The target was the anti-sigma factor antagonist from Amycolatopsis, possibly a single domain of it.

Target sequence: MTGVPLLGPDPDEPLAGPREDLVVSVRAIEGAQVLTVEGTVDIRTAARLSEAVTEVMARRPARVVIDLTAVDFLASAGLHVLLVAQHAAGEHTLLRVVATGPSLRSLSLTALDEVLAVYPTLSDATGS

Starting nanobody, numbered sequentially along the chain: EVQLVESGGGLVQAGGSLRLSCVASGIISDYDVYAWYRQPPGNERDWVATIISDFTRQADSVKGRFTVSRDNAKNTLYLQMNSLEPEDTATYYCWDHESDIWGQGTLVTVSS

Predicted starting complex, target first:
């Protein structure tokens, strides 16, 4: 197999605990699947958001809401996840994004708010 | 600190072409998000184009005439401007989403 002893994973490297700088929770509200995103969305955490979105989209729900109001920082990797989510929604799923503050600024300055349906509050995104 | 430097502006006749460059001091990757804006004399800054990964989008007023691209090996973004019109006269800026930093701008003047 391999010759001289393979060093497996470095045992001295501390195991990273759960990535507690991003929390994604999913709940159903008024017929929509709502993903509430809290913390930082960047290159280190975007995969967790992408996984959650992919799982929800695979159910082909009528509506998905991604609530970014508790996101402290939405990096470019996060914008990419939102674009992939819009593509996955296709014509079957209505995707809505709730954004304020830094997340809204990011969407506005990139003009992605012309591609994504962006709402100022969760109630606006779930009420119609 | 990221710095952005635009170049390639100048005077061009209507119907002509220019290619603007934006050189970033940092490394450009596929996930980096950049936008081009322009500010016509006496007006507000208007969005022109965005690039993220393979996704590009241009404002309706320039769609079909302007193309945004990047060369990661040169840390450079490009705005190819074709079929230029006098209304395209403006100072053009690049913007880096990640750092929220603007370049200093490059002036494009399109004469009739």
């Amino acid at each position: 197999m391999t010759g001289v002893p393979l060093l497996g994973p470095d045992p001295d490297e501390p195991l990273a605990g759960p990535r507690e700088d991003l929390v994604v929770s999913v709940r159903a509200i008024e017929g929509a699947q709502v993903l509430t995103v809290e913390g930082t969305v960047d290159i280190r955490t975007a995969a967790r958001l992408s996984e959650a979105v992919t799982e929800v989209m695979a159910r082909r729900p009528a509506r998905v809401v991604i609530d970014l109001t508790a996101v402290d920082f939405l990096a470019s990797a996060g914008l990419h996840v939102l674009l992939v989510a819009q593509h996955a929604a296709g014509e079957h799923t209505l995707l809505r994004v709730v954004a304020t503050g830094p997340s809204l600024r990011s969407l506005s300055l990139t003009a992605l708010d012309e591609v994504l349906a962006v709402y100022p509050t969760l109630s606006d995104a779930t009420g119609s | 600190e990221v710095q952005l430097v635009e170049s390639g502006g100048g005077l061009v006749q209507a119907g002509g072409s220019l290619r603007l460059s934006c050189v970033a001091s940092g490394i450009i990757s596929d996930y980096d998000v950049y936008a081009w804006y322009r500010q016509p004399p006496g007006n507000e800054r208007d969005w022109v184009a965005t690039i993220i990964s393979d996704f590009t989008r241009q404002a309706d007023s320039v769609k079909g005439r302007f193309t945004v691209s990047r060369d990661n090996a040169k840390n450079t973004l490009y705005l190819q401007m074709n079929s230029l019109e006098p209304e395209d006269t403006a100072t053009y800026y690049c913007w880096d989403h990640e750092s929220d930093i603007w370049g200093q701008g490059t002036l494009v003047t399109v004469s009739s």

All structures and outcomes below are model predictions, and none was tested experimentally.

The first candidate combined Val33Leu, Phe55Arg and Glu98Ser in the binder. Val33 had rested against the target's Ser76 and Leu79, Phe55 had touched Leu83, and Glu98 had touched Ala75 and hydrogen-bonded to Ser76. Predicted affinity fell steeply from that of the starting design, which remained the current lead. The candidate could not be placed reliably on the target, so no single mutation could be blamed.

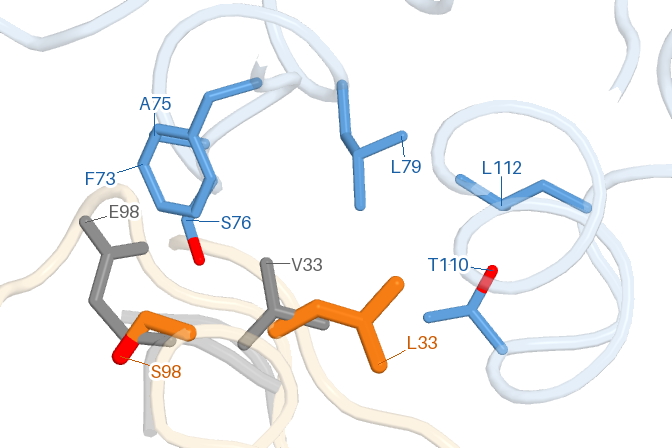
Val33Leu and Glu98Ser laid onto the earlier pose near Ala75, Ser76 and Leu79, with old side chains gray, new ones orange and target residues blue. These views use one predicted model apiece and draw its polar contacts as dashes; the text follows the consensus of the predictions, so the two can differ.

Arg57His changed a CDR2 residue that formed a salt bridge with the target's Glu114 and touched Val115. Modelled binding was enhanced, and this candidate became the current lead. His57 hydrogen-bonded to Glu114, kept Val115 and also settled against Ala111, bonding to its backbone. The binder's Phe55 gained contact with Val115 and His97 with Thr110, although Tyr37 lost its packing against Leu109. A compact ring able to both pack and hydrogen-bond apparently suited this site better than a long, flexible cation.

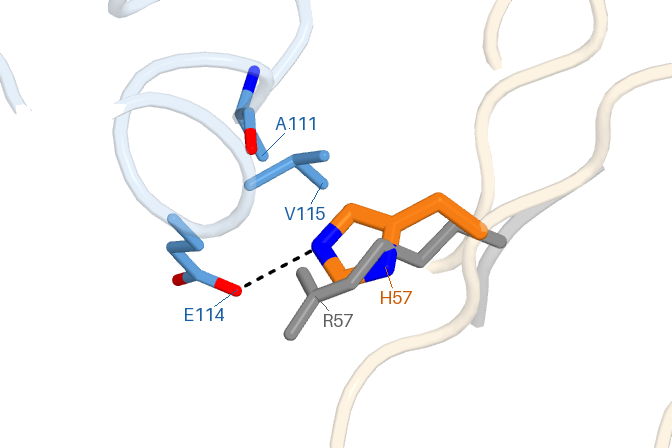
Arg57His with the target's Ala111, Glu114 and Val115.

Phe55Ile replaced the ring lying across the target's Leu83, Leu112 and Val115. The binder was predicted to be looser than the current lead, and the mutation was dropped. Ile55 reached only Leu83. Although hydrophobic, isoleucine was probably too short to span the patch.

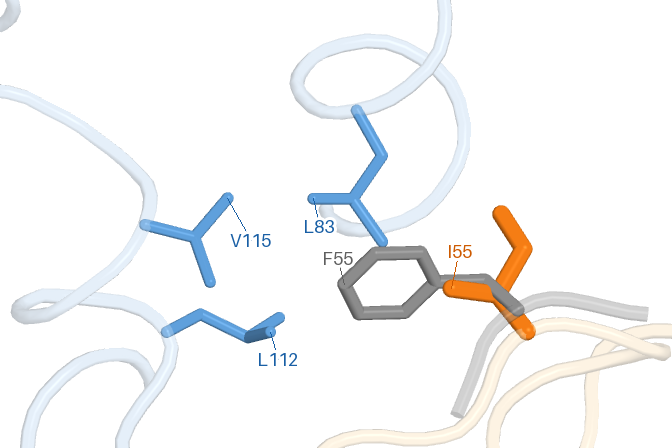
Phe55Ile with the target's Leu83, Leu112 and Val115.

Thr50Val, Phe55Tyr and His57Arg came together. Thr50 had touched the target's Thr110 and hydrogen-bonded to its backbone, Phe55 had covered the hydrophobic patch, and His57 had engaged Ala111, Glu114 and Val115. The binder ended up with worse predicted binding, so the current lead stood. Arg57 restored the salt bridge and kept the bond to Ala111, but Val50 had no hydroxyl to offer Thr110, and Tyr55 touched only Leu83. The binder's Tyr31 and Ile52 also lost His80. Any of these changes might have contributed.

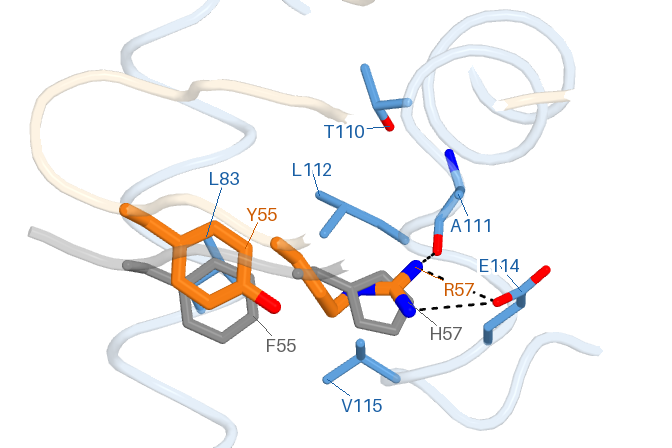
His57Arg and Phe55Tyr with the target's Leu83, Ala111, Leu112, Glu114 and Val115.

Thr50Ile altered only the residue bonded to the backbone of the target's Thr110. Computed affinity declined sharply, and the mutation was discarded. Ile50 still touched Thr110 but could not hydrogen-bond to it, while the binder's His57 lost Ala111 and Val33 lost Leu79. The missing hydroxyl probably mattered, and the added bulk may have disturbed neighboring contacts.

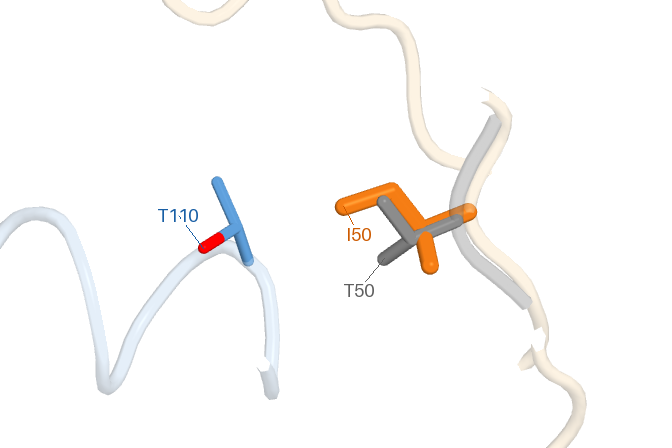
Thr50Ile with the target's Thr110.

Phe55Lys put a charge in place of the ring that met the target's Leu83, Leu112 and Val115. Modelled binding was diminished, and Phe55 was retained. Lys55 made no lasting contact with the target, presumably because its charged tip favored water over this nonpolar surface.

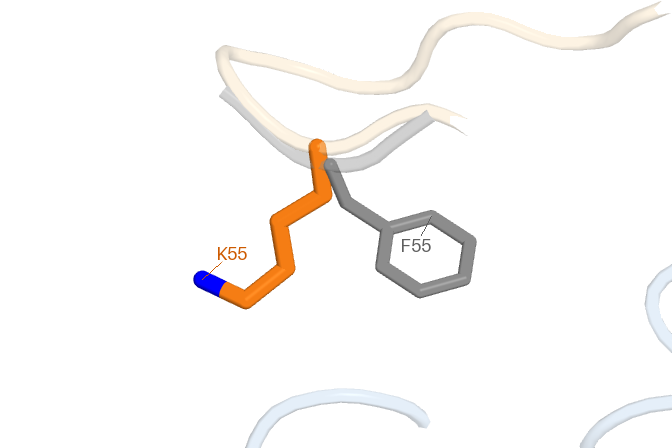
Phe55Lys with the old binder laid onto the new pose and no target residue near enough to draw.

His97Ile changed a CDR3 residue that touched the target's Ala75, Leu79, Ser106 and Thr110 and hydrogen-bonded to Ser76 and Ser106. The candidate was expected to bind less tightly than the current lead and was set aside. Ile97 kept only nonpolar contact with Ser106, and new contacts from the binder's Tyr31 and Glu98 to Ser76 did not compensate. This partly polar site seemed to need a side chain that could hydrogen-bond as well as fill space.

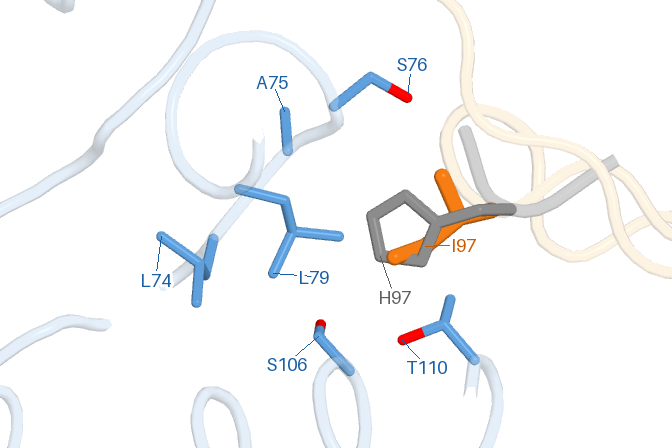
His97Ile with the target's Ala75, Ser76, Leu79, Ser106 and Thr110.

Ile52Thr, Phe55Lys and His57Ala all lay in CDR2. Ile52 had rested against the target's Leu79, His80 and Leu83, Phe55 against Leu83, Leu112 and Val115, and His57 against Ala111 and Val115 while bonding to Glu114. Predicted binding was far worse, leaving the current lead unchanged. No dependable pose emerged. Removing so much nonpolar surface from one loop was a plausible cause, though the mutations' shares could not be separated.

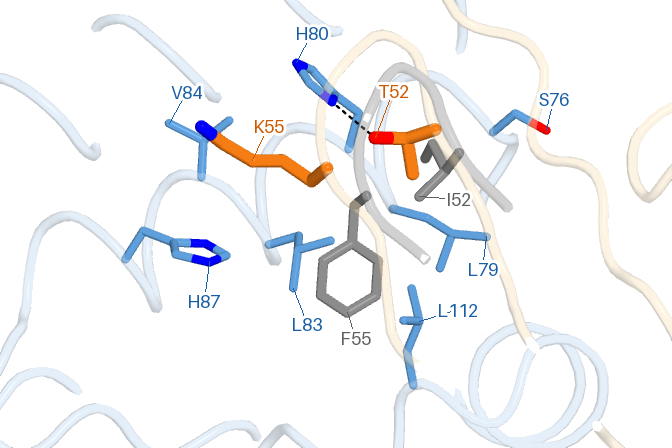
Phe55Lys and Ile52Thr with the target's Leu79, His80, Leu83 and Leu112.

The next candidate carried Asp32Asn, Thr50Pro and Ser53Asn. Asp32 and Ser53 had only grazed the target's Ser76 and His80, respectively, whereas Thr50 had bonded to the Thr110 backbone. Modelled affinity dropped steeply, and none of the mutations was kept. Asn53 now leaned on His80 and Asn32 had no lasting partner. Pro50 touched Thr110 without bonding to it, and the binder's His57 lost its bond to Glu114. The earlier result at position 50 made proline a likely culprit, but it was not tested alone.

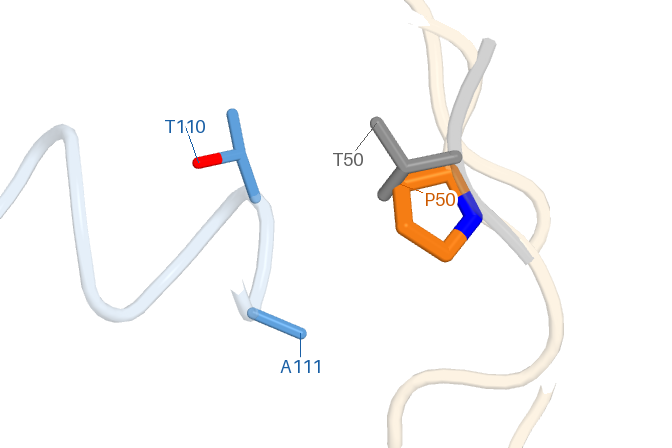
Thr50Pro with the target's Thr110 and Ala111.

Glu98Asp shortened the CDR3 side chain that hydrogen-bonded to the target's Ser76 and its backbone. Computed binding was enhanced, making this candidate the current lead. Asp98 preserved that bonding and added close contact with Ala75 and Ser76. The shorter arm probably held the carboxylate more snugly, enough to outweigh the loss of the bond from the binder's His97 to Ser76 and of the salt bridge from Asp100 to Arg105.

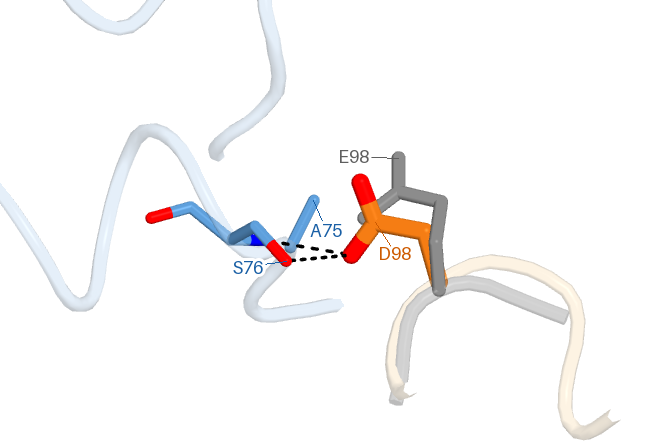
Glu98Asp with the target's Ala75 and Ser76.

Tyr31Asn removed a CDR1 ring that rested on the target's Ile43 and His80. The binder was predicted to be on par with the current lead, which was retained. Asn31 only brushed Ile43, Ser76, Ala77 and His80, suggesting that the ring's contacts had contributed little.

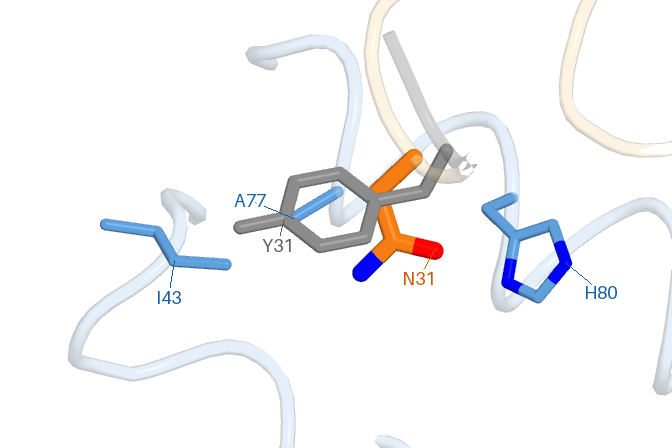
Tyr31Asn with the target's Ile43, Ala77 and His80.

Trp95Ala trimmed the CDR3 side chain lying against the target's Leu109 and Thr110. The binder ended up with far worse predicted binding, and Trp95 stayed. Ala95 had no persistent contact with the target. The broad indole ring probably supplied buried surface that a methyl group could not replace.

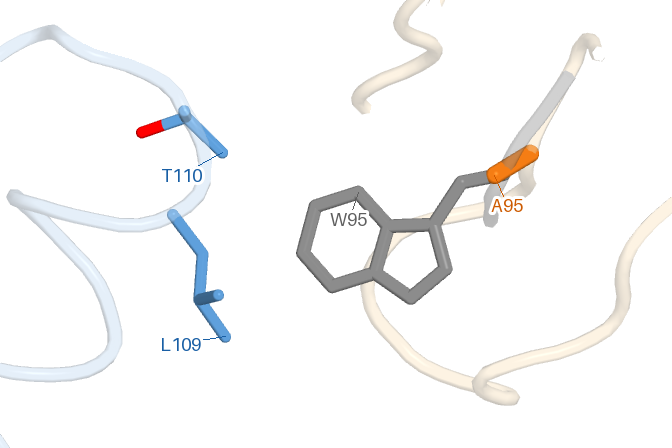
Trp95Ala with the target's Leu109 and Thr110.

Asp98Tyr exchanged the carboxylate that nestled against the target's Ala75 and bonded to Ser76. Predicted affinity fell far below that of the current lead, and the mutation was dropped. Tyr98 found no stable partner, and the binder's Tyr31, Val33 and His97 lost contact with His80, Leu79 and Thr110, respectively, although the Asp100 salt bridge returned. A bulky ring apparently could not take over this close polar fit.

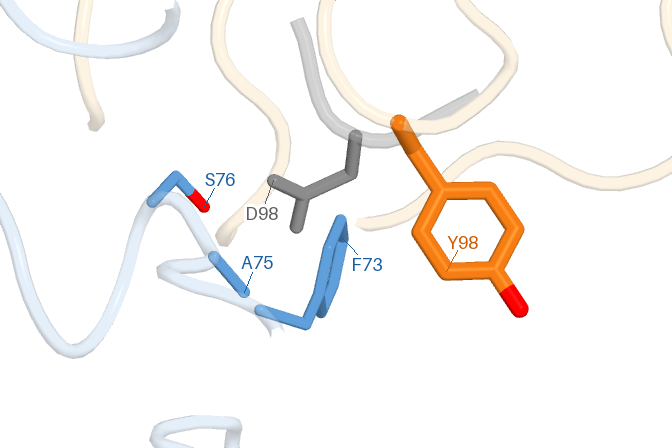
Asp98Tyr with the target's Phe73, Ala75 and Ser76.

Tyr31Ile, Asp32Ser and Val33Thr rewrote a stretch of CDR1. Tyr31 had touched the target's Ile43 and His80, and Asp32 had skimmed Ser76. Val33 had met Ser76, Leu79 and Thr110, with its own backbone bonded to Ser76. Modelled binding was enhanced, and the candidate became the current lead with all three mutations. Ile31 now rested on Ala77, Ser32 remained peripheral, and Thr33 kept Leu79 and the backbone bond while adding a side-chain hydrogen bond to Ser76. The binder's Ile52 traded His80 for Leu112, and Asp100 regained Arg105. A hydroxyl on a valine-sized residue was a plausible benefit, but no mutation was isolated.

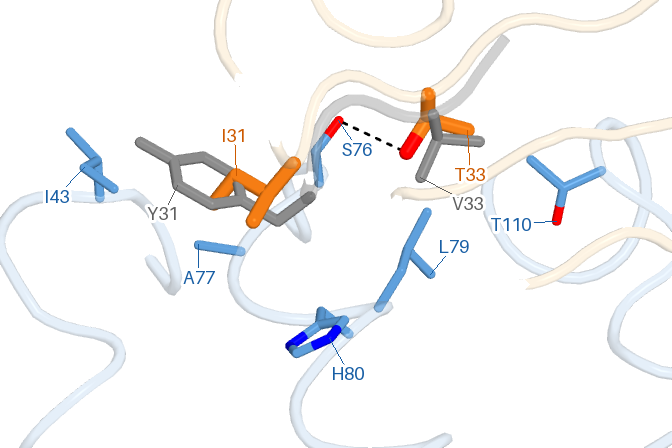
Val33Thr and Tyr31Ile with the target's Ile43, Ser76, Ala77, Leu79 and His80.

Ser53Asn, now alone, changed a CDR2 residue that grazed the target's His80. The binder was expected to hold about as tightly as the current lead, so Ser53 was kept. Asn53 also merely skimmed His80, and the binder's Ile31 picked up Ser76. The position seemed too peripheral for this exchange to matter.

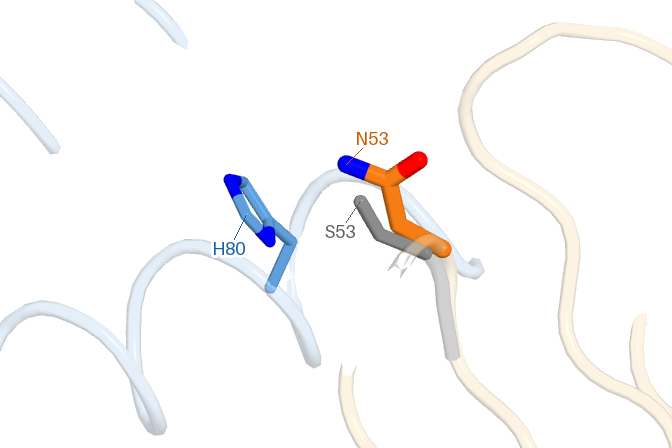
Ser53Asn with the target's His80.

Another candidate joined Thr50Ile, Ile52Met and Asp98Gly. Thr50 had bonded to the target's Thr110, Ile52 had met Leu79, Leu83 and Leu112, and Asp98 had bonded to Ser76. Predicted binding was far worse, and the current lead stood. The pose was too uncertain to read contacts from. Thr50Ile had already been costly alone and glycine removed the side chain serving Ser76, so the result said little about methionine.

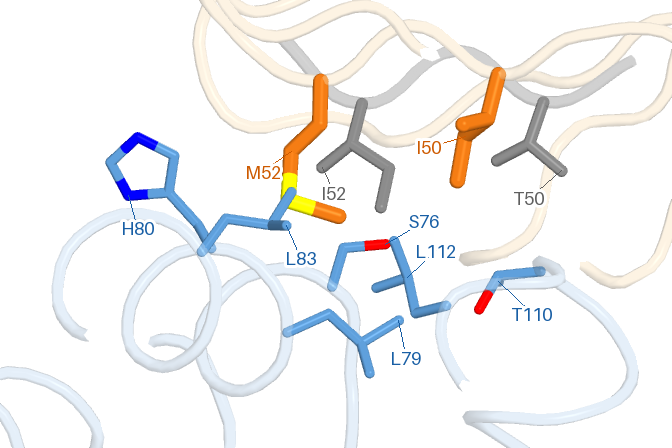
Ile52Met and Thr50Ile with the target's Leu79, Leu83, Thr110 and Leu112.

Thr50Val, Phe55Ile and His57Ala replaced CDR2 residues that together engaged the target's Leu83, Thr110, Ala111, Leu112, Glu114 and Val115. Computed affinity declined sharply, and the candidate was discarded. Val50 touched Thr110 without a hydrogen bond, Ile55 reached only Leu83, and Ala57 lost its hold on the target. The losses probably accumulated, and a new bond from the binder's His97 to the Leu74 backbone did not offset them.

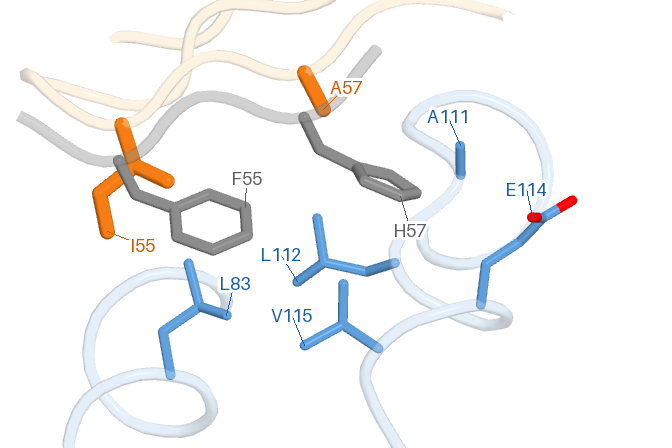
Phe55Ile and His57Ala with the target's Leu83, Ala111, Leu112, Glu114 and Val115.

Phe55Val, Asp98Glu and Asp100Pro were combined. Phe55 had spanned the target's hydrophobic patch, Asp98 had engaged Ala75 and Ser76, and Asp100 had paired with Arg105. Modelled binding was greatly diminished, and none was carried forward. Glu98 kept the aspartate's contacts, but Val55 reached only Leu83 and Pro100 could form no salt bridge. Proline may also have strained the loop, although the mutations' separate effects were unresolved.

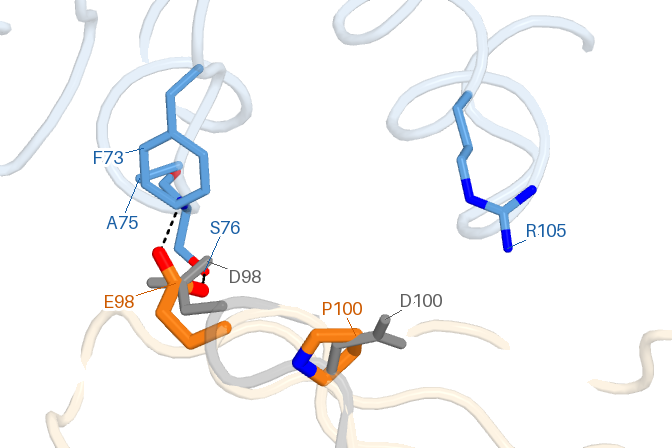
Asp98Glu and Asp100Pro with the target's Ala75, Ser76 and Arg105.

Thr33Tyr enlarged the CDR1 residue that bonded to the target's Ser76 and touched Leu79. The binder was predicted to be far looser than the current lead, and Thr33 was retained. Tyr33 reached further, touching Thr110 and Leu112 and bonding to the Thr110 backbone, but gave up the side-chain bond to Ser76. Meanwhile the binder's Thr50 lost its packing against Thr110, and Ile52 exchanged Leu83 and Leu112 for Ser76 and His80. The ring seemed to have won its contacts by crowding out its neighbors.

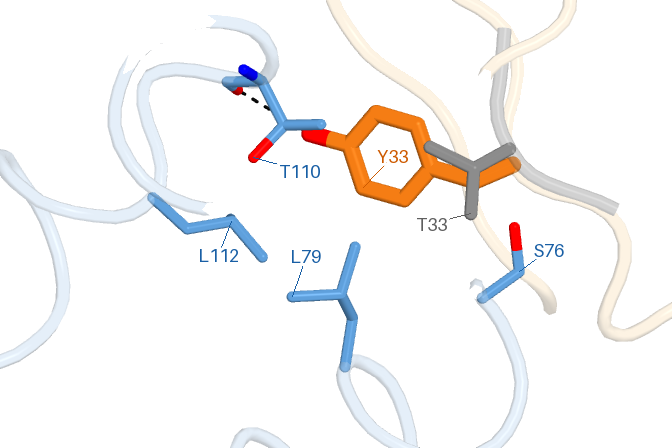
Thr33Tyr with the target's Ser76, Leu79, Thr110 and Leu112.

The best design overall carried Tyr31Ile, Asp32Ser, Val33Thr, Arg57His and Glu98Asp. It was predicted to bind far better than the starting nanobody, with a confidently modelled interface.

Final sequence: EVQLVESGGGLVQAGGSLRLSCVASGIISDISTYAWYRQPPGNERDWVATIISDFTHQADSVKGRFTVSRDNAKNTLYLQMNSLEPEDTATYYCWDHDSDIWGQGTLVTVSS

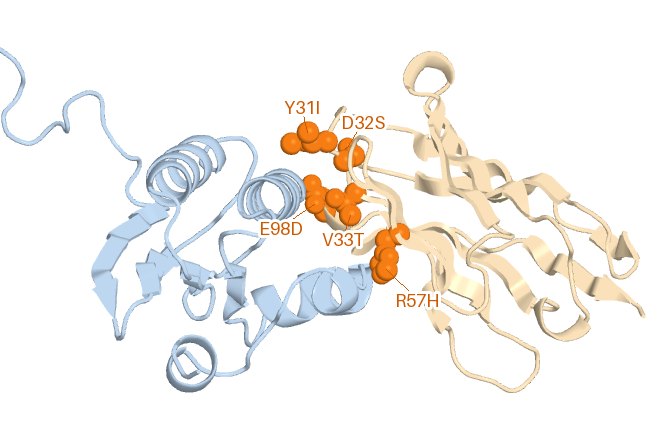
The final complex, with the target pale blue, the binder pale orange and the side chains that differ from the start as orange spheres.

The predictions favored a binder that covered the target's nonpolar surfaces with well-sized hydrophobic groups: Trp95 against Leu109 and Thr110, Phe55 across Leu83, Leu112 and Val115, and Ile52 beside Leu79 and Leu83. Around these, they favored compact hydrogen-bonding side chains in the binder: Asp98 and probably Thr33 at the target's Ser76, Thr50 at the Thr110 backbone, His57 at Ala111 and Glu114, and His97 at Ser106. The framework's Tyr37 and Trp47 and the Asp100 salt bridge also took part, but were never varied alone, while positions 31 and 53 tolerated the changes tried singly. The predictions argued against shrinking the binder's rings at 55 and 95, placing a charge at 55, removing hydrogen-bonding groups at 50 or 97, and forcing a bulky ring into 33 or 98.